# Designing a minibinder against an ABM domain protein

The surface covered by the binder combined a helical stretch of the target with neighbouring strands and loops, mixing charged side chains with small nonpolar patches. The target was an ABM domain-containing protein from Chloroflexota, and the binder was an 84-residue minibinder that met it with its second and third helices.

Target sequence: MASMLVQHKVKDFAEWKKVYDSVADLRASNGELSDKLYRDANDPNRLTLIFKWDSLANAQKYANSPELKAAMEKAGVEGPPSIYFLNEV

Starting binder sequence: SEELRRELRRAAAGFDAFGEEVRRSRYWDAGSRAILEVMGRIEEALEAGELEIARELLENLRKMNRRRLERIARYEREDAAARQ

This is the structural model for those sequences.
């Protein structure tokens, strides 16, 4: 198992959430086990997501996939996301 | 744990019948394919003895099927409206 932390801003949260939910099954089929979504307390359009993946390899593959790039563009993600691959202690 | 393994084996015992239901559904979509793929990943995790991964995938599969059933209900309403 591997964890992945993602942070980015979005243009419009409601529109972003529609796209995010529309690819939930795609993420699961690529090895995502779970997700937790947070809105920044001071900027509700700055999002933090914590994903659990079945493997680091699958997390990295999805992070670099054209499908994710297309989804982020459609969802109105602003600027390059911050992505961190993590081990739980 | 032995309890977790027994639980997962019970869930997997229904996979052949469930997969047939999904494949024969007249409302096939991309989510249907994703469900079959996740079922395969659960079987692989069980074979590898990766019980916590199999458990997490099974919870994900249940959520995916709930979303599938919601889509089917919507499709049925749309089909009924189109027949009027």
């Amino acid at each position: 198992m591997a964890s992945m932390l993602v942070q980015h801003k979005v243009k419009d949260f409601a529109e972003w959430k529609k796209v995010y939910d529309s690819v939930a099954d795609l993420r699961a089929s690529n090895g995502e086990l779970s997700d937790k979504l947070y809105r920044d307390a001071n900027d509700p359009n700055r999002l933090t997501l914590i994903f659990k993946w079945d493997s680091l390899a699958n997390a990295q593959k999805y992070a670099n996939s054209p499908e994710l790039k297309a989804a982020m563009e459609k969802a109105g993600v602003e600027g390059p996301p911050s992505i961190y691959f993590l081990n739980e202690v | 744990s032995e309890e977790l393994r027994r639980e997962l084996r019970r869930a997997a015992a229904g996979f052949d019948a469930f997969g047939e239901e999904v494949r024969r559904s007249r409302y096939w979509d991309a989510g249907s394919r994703a469900i079959l793929e996740v079922m395969g990943r659960i079987e692989e995790a069980l074979e590898a003895g990766e019980l916590e991964i199999a458990r997490e995938l099974l919870e994900n599969l249940r959520k995916m099927n709930r979303r599938r059933l919601e889509r089917i209900a919507r499709y049925e309403r749309e089909d009924a409206a189109a027949r009027q």

All structures and outcomes here were computed, and none was tested by experiment. Each step made one edit to the binder and compared the result with the working design, the best one up to that point.

## Step 1: Arg71Glu

Arg71, on binder helix 3, formed a salt bridge with target Asp25. With glutamate in its place, the design was inferior by the score. No reliable binding pose emerged, probably because an attraction to Asp25 had become a repulsion.

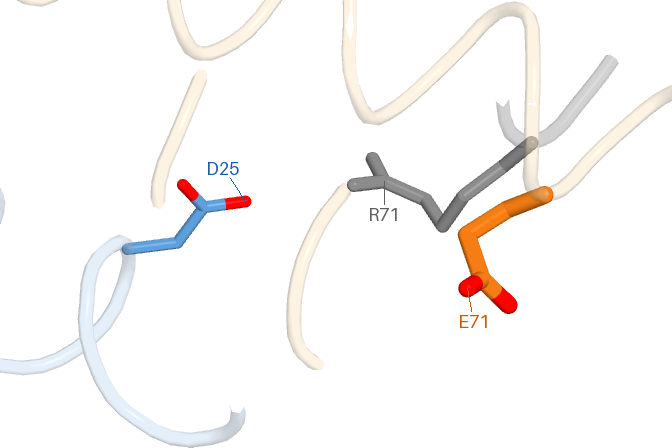
Arg71Glu beside target Asp25, with the old side chain gray, the new one orange and target residues blue. Throughout, dashed lines are the polar contacts of just the one model drawn; a bond that most other predictions lack is treated as absent in the text.

## Step 2: Arg67Ile

One helical turn earlier, binder Arg67 also paired with target Asp25. The isoleucine variant was predicted to bind far more weakly. Its placement was uncertain, and the likely cause was that a nonpolar side chain could not replace the salt bridge.

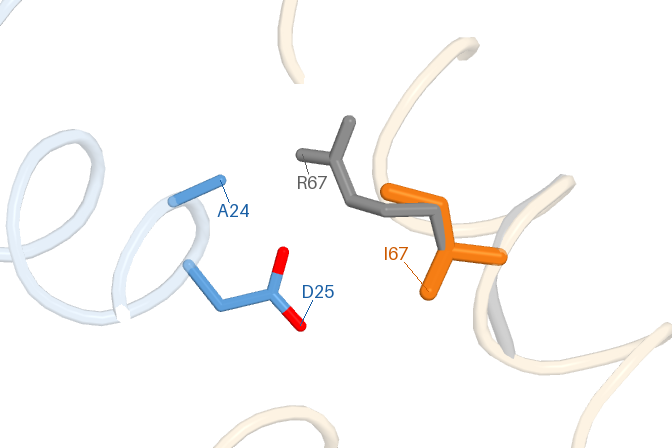
Arg67Ile, overlaid on the earlier pose, with target Ala24 and Asp25.

## Step 3: Val38Ser

Val38, on binder helix 2, rested against target Ala28. Serine made the design inferior by the score and left it without a dependable pose. A small polar group was presumably a poor partner for the alanine's methyl group.

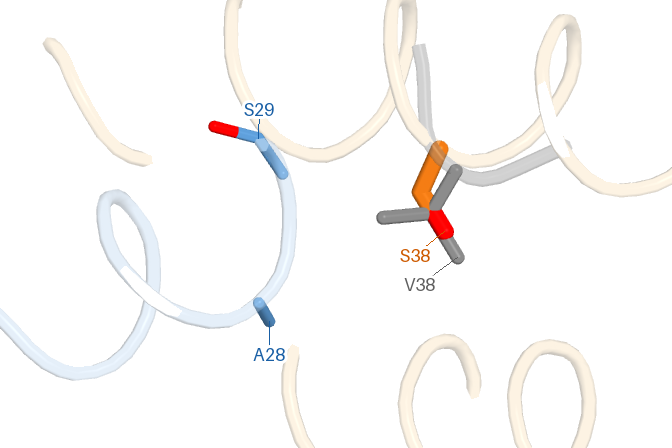
Val38Ser with target Ala28 and Ser29.

## Step 4: Glu56Ser

Glu56, on binder helix 3, lay against target Leu33 and formed a salt bridge with target Lys52. The serine variant was predicted to bind more tightly and became the working design. Ser56 still touched Leu33, and binder Asn60 gained a contact with target Ala28. Removing a charge from beside the leucine may have outweighed the lost salt bridge.

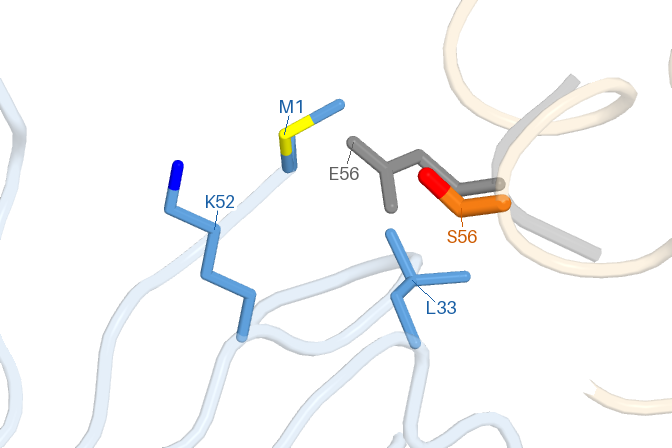
Glu56Ser with target Met1, Leu33 and Lys52.

## Step 5: Asn60Arg

Asn60, on binder helix 3, touched target Ala28 and hydrogen-bonded to the backbone of target Glu32 and Leu33. Arginine proved far inferior by the score. It formed salt bridges with target Glu32 and Asp35, and binder Glu37 gained a hydrogen bond to target Ser29. However, the backbone bonds at position 60 disappeared and the new charge sat near target Arg27, which together probably cost more than was gained.

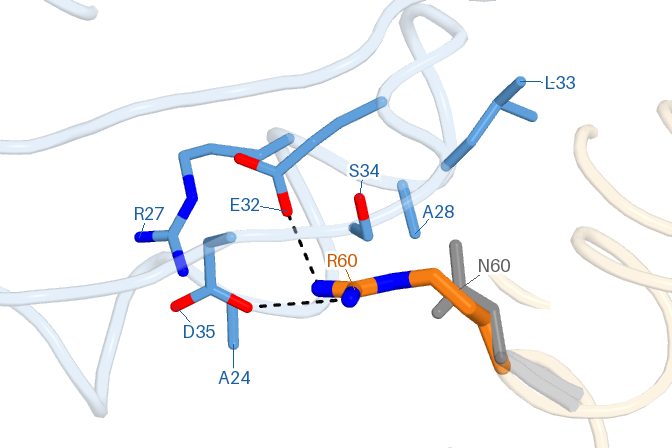
Asn60Arg with target Arg27, Ala28, Glu32, Leu33 and Asp35.

## Step 6: Arg67Ile

Binder Arg67, still paired with target Asp25, was changed to isoleucine again, now alongside Ser56. Predicted binding was much weaker. Once more no trustworthy pose was found, suggesting that Ser56 could not compensate for the missing salt bridge.

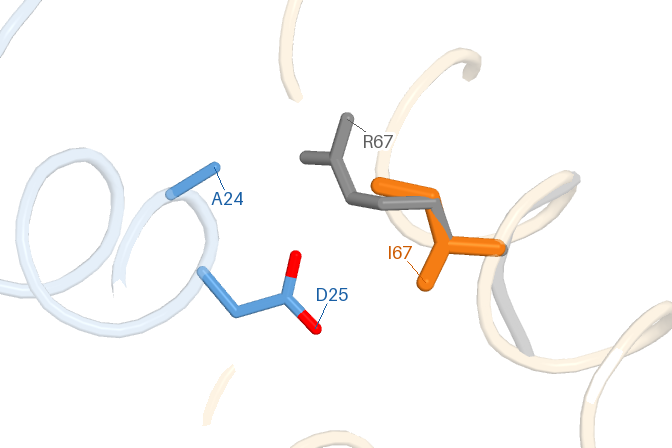
Arg67Ile, superimposed on the earlier pose, near target Ala24 and Asp25.

## Step 7: Glu37Tyr

Glu37, on binder helix 2, only grazed target Ser29. The tyrosine variant was far inferior by the score. The ring settled against Ser29, but binder Val38 lost its contact with target Ala28, and binder Arg41 lost its hydrogen bond to the Ser29 backbone. The added bulk may have nudged the helix out of place.

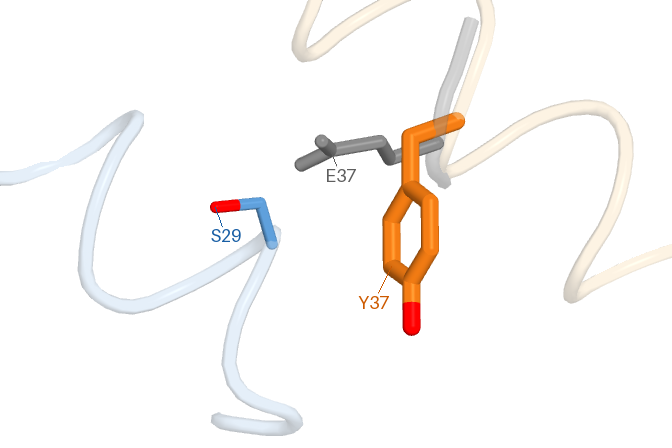
Glu37Tyr with target Ser29.

## Step 8: Ser56Leu

Binder Ser56 touched target Leu33. Leucine left the score essentially unchanged, so serine stayed. Leu56 reached target Met1 as well as Leu33, and binder Glu52 also met Met1, but binder Ile53 lost contact with target Asp54. The gains and the loss may have cancelled.

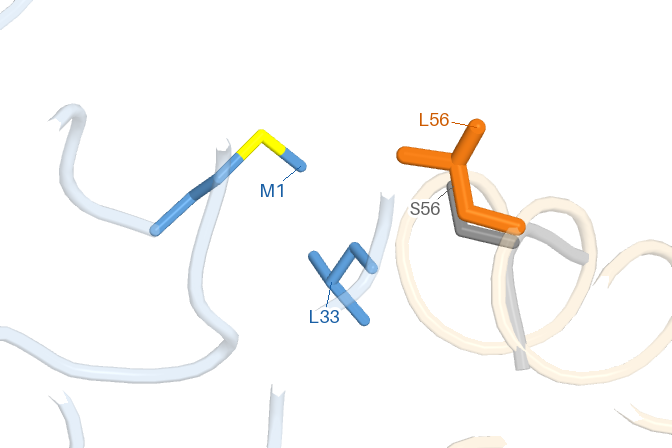
Ser56Leu with target Met1 and Leu33.

## Step 9: Ile53Tyr

Ile53, on binder helix 3, nestled against target Leu33 and Asp54. With tyrosine there, the binder was predicted to bind far more weakly. It could not be placed with confidence, perhaps because the ring was too large for the space.

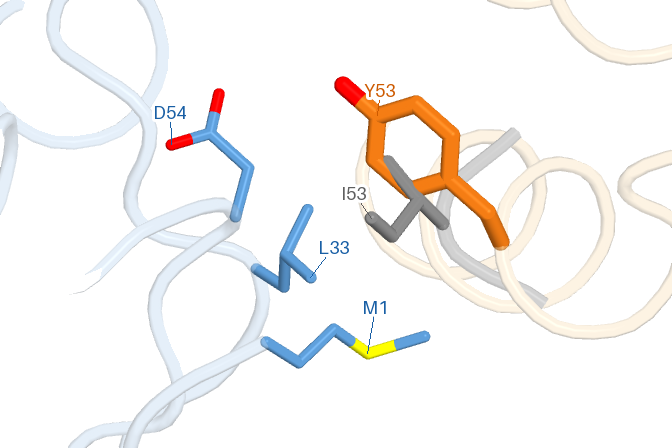
Ile53Tyr with target Met1, Leu33 and Asp54.

## Step 10: Arg41Asn

Arg41, on binder helix 2, hydrogen-bonded to the backbone of target Ser29 and formed a salt bridge with target Asp54. The asparagine variant was inferior by the score. Asn41 merely brushed Ser29, apparently lacking the reach and charge to keep either bond.

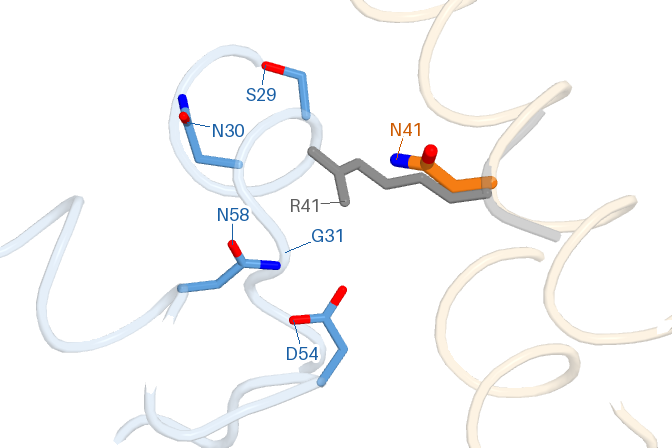
Arg41Asn with target Ser29, Asn30 and Asp54.

## Step 11: Arg67Glu

This edit reversed the charge of binder Arg67, the partner of target Asp25. The result was far inferior by the score, with no reliable pose. Repulsion may have contributed, although the isoleucine results suggested that losing the arginine was damaging enough.

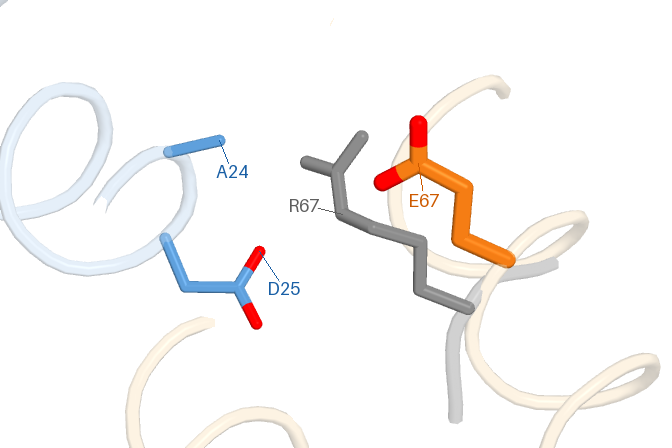
Arg67Glu with target Ala24 and Asp25.

## Step 12: Met64Asp

Met64, on binder helix 3, lay across target Asp25 and Ala28. Aspartate gave much weaker predicted binding, and the binder's position became uncertain. The edit likely removed useful nonpolar packing while bringing a negative charge close to Asp25.

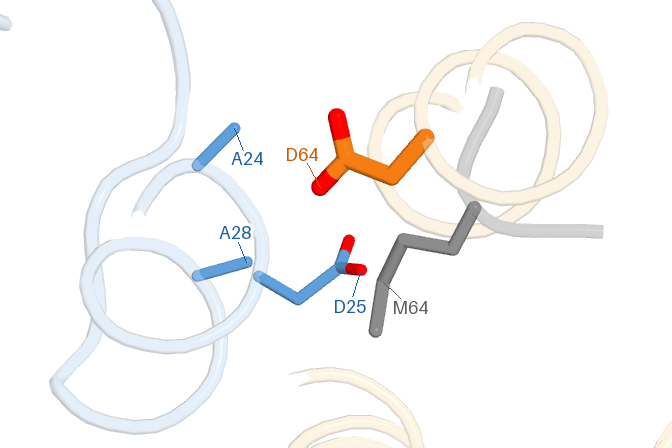
Met64Asp with target Ala24, Asp25 and Ala28.

## Step 13: Arg67Tyr

Tyrosine was next to replace binder Arg67 opposite target Asp25. By the score, this variant was far inferior, and it had no dependable pose. Nonpolar, acidic and aromatic replacements had all fared badly, pointing to the positive charge as the feature that mattered.

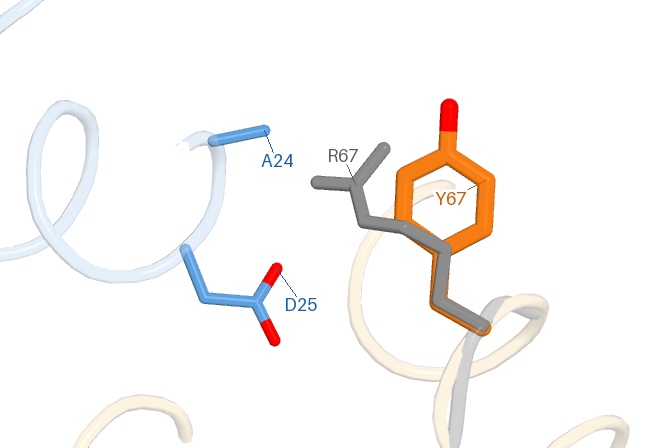
Arg67Tyr, laid over the earlier pose, with target Ala24 and Asp25.

## Step 14: Leu57Ala

Leu57, on binder helix 3, pressed against target Leu33. The alanine variant was superior by the score and became the working design. Ala57 hardly touched Leu33, binder Glu37 came to rest against target Ser29, and binder Asn60 lost its contact with target Ala28. These contacts did not clearly explain the gain, though less bulk may have let the helices seat better.

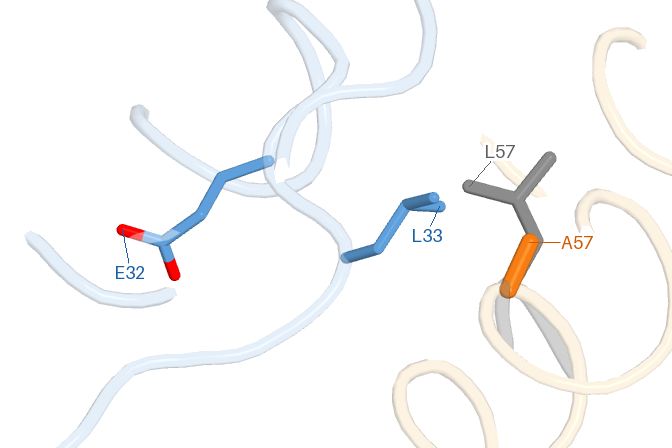
Leu57Ala with target Glu32 and Leu33.

## Step 15: Ile53Ala

Binder Ile53 now touched target Met1, Leu33 and Asp54. Shortening it to alanine weakened predicted binding. Ala53 retained only Met1, and a new contact between binder Arg41 and target Gly31 apparently did not make up for the lost packing.

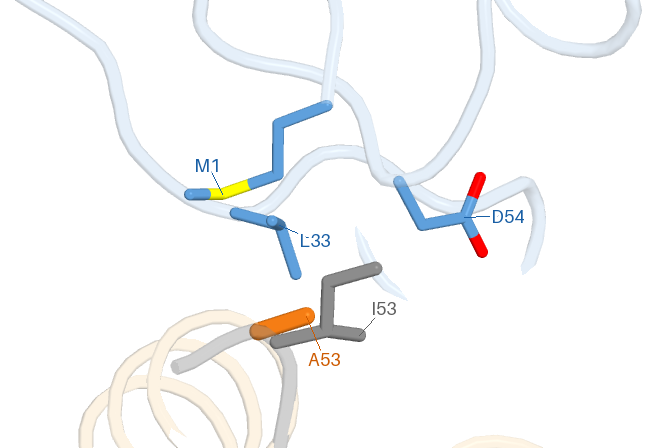
Ile53Ala with target Met1, Leu33 and Asp54.

## Step 16: Arg41Ala

Binder Arg41 held its bonds to the target's Ser29 backbone and Asp54, and also leaned on target Asn30. Alanine was far inferior by the score. It made no lasting contact with the target, supporting the idea that this position needed a long, positive side chain.

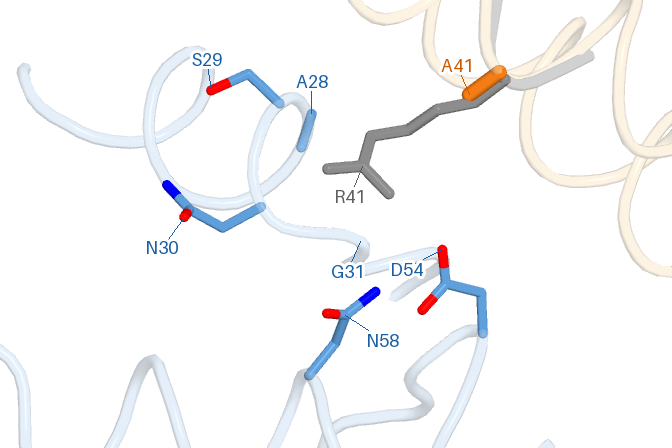
Arg41Ala with target Ser29, Asn30 and Asp54.

## Step 17: Ser56Leu

Binder Ser56, still against target Leu33, was again changed to leucine, this time beside Ala57. The variant was predicted to bind more tightly and became the working design. As in step 8, binder Leu56 and Glu52 both reached target Met1, but now binder Ile53 kept its contact with target Asp54. The smaller neighbour at position 57 may have made room for leucine to fit without disturbing the interface.

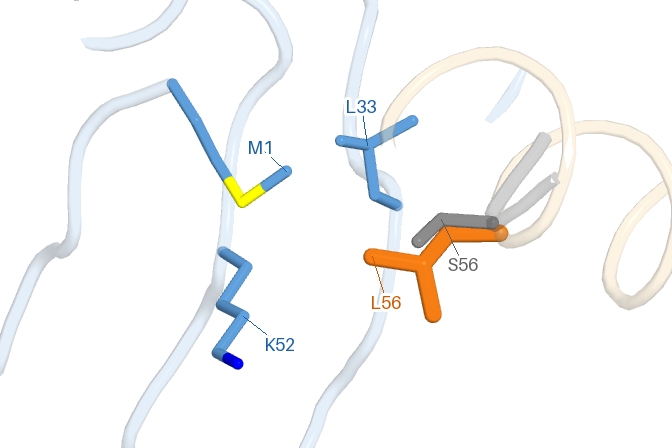
Ser56Leu with target Met1, Leu33 and Lys52.

## Step 18: Ile53Val

Binder Ile53, in contact with target Met1, Leu33 and Asp54, was trimmed to valine. The score was about the same, and isoleucine was retained. Val53 kept all the same partners, so the extra carbon seemed dispensable.

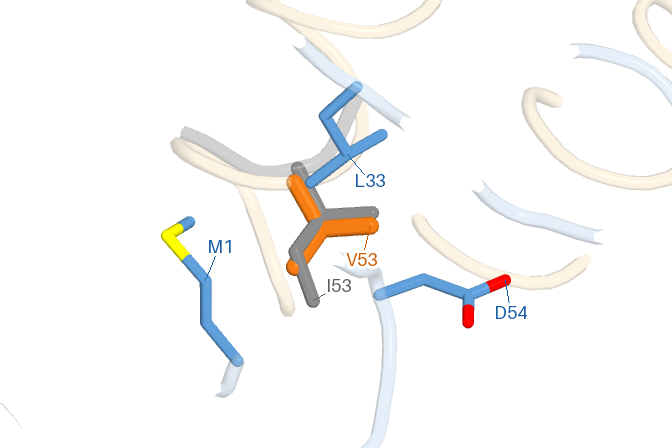
Ile53Val with target Met1, Leu33 and Asp54.

## The final design

The best design was the one from step 17, carrying Glu56Leu, reached by way of serine, and Leu57Ala. It was far superior to the starting design by the score, and its interface was predicted with confidence.

Final binder sequence: SEELRRELRRAAAGFDAFGEEVRRSRYWDAGSRAILEVMGRIEEALEAGELEIARLALENLRKMNRRRLERIARYEREDAAARQ

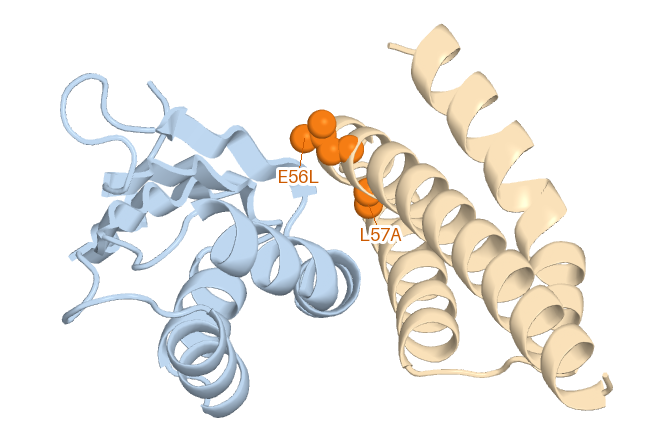
The final complex, with the target pale blue, the binder pale orange and the side chains that differ from the start as orange spheres.

## What the target wanted from a binder

The predictions favored positive side chains facing the target's aspartates: binder Arg67 and Arg71 at Asp25, and Arg41 at Asp54. They also favored hydrogen bonds to the target backbone, from binder Arg41 to Ser29 and from binder Asn60 to Glu32 and Leu33.

Nonpolar packing carried much of the rest. Binder Val38 and Met64 covered target Ala28. Around target Met1 and Leu33, the preferred arrangement was isoleucine or valine at binder position 53, leucine at 56 and a small alanine at 57, with the leucine helping only once the alanine was present.

The predictions disfavored acidic residues near target Asp25, tyrosine at binder positions 37 and 53, arginine at 60, serine at 38, and short side chains at 41 or 53. Salt bridges alone were no guarantee of progress, since one was given up with benefit at position 56, while those added at position 60 came with much weaker predicted binding.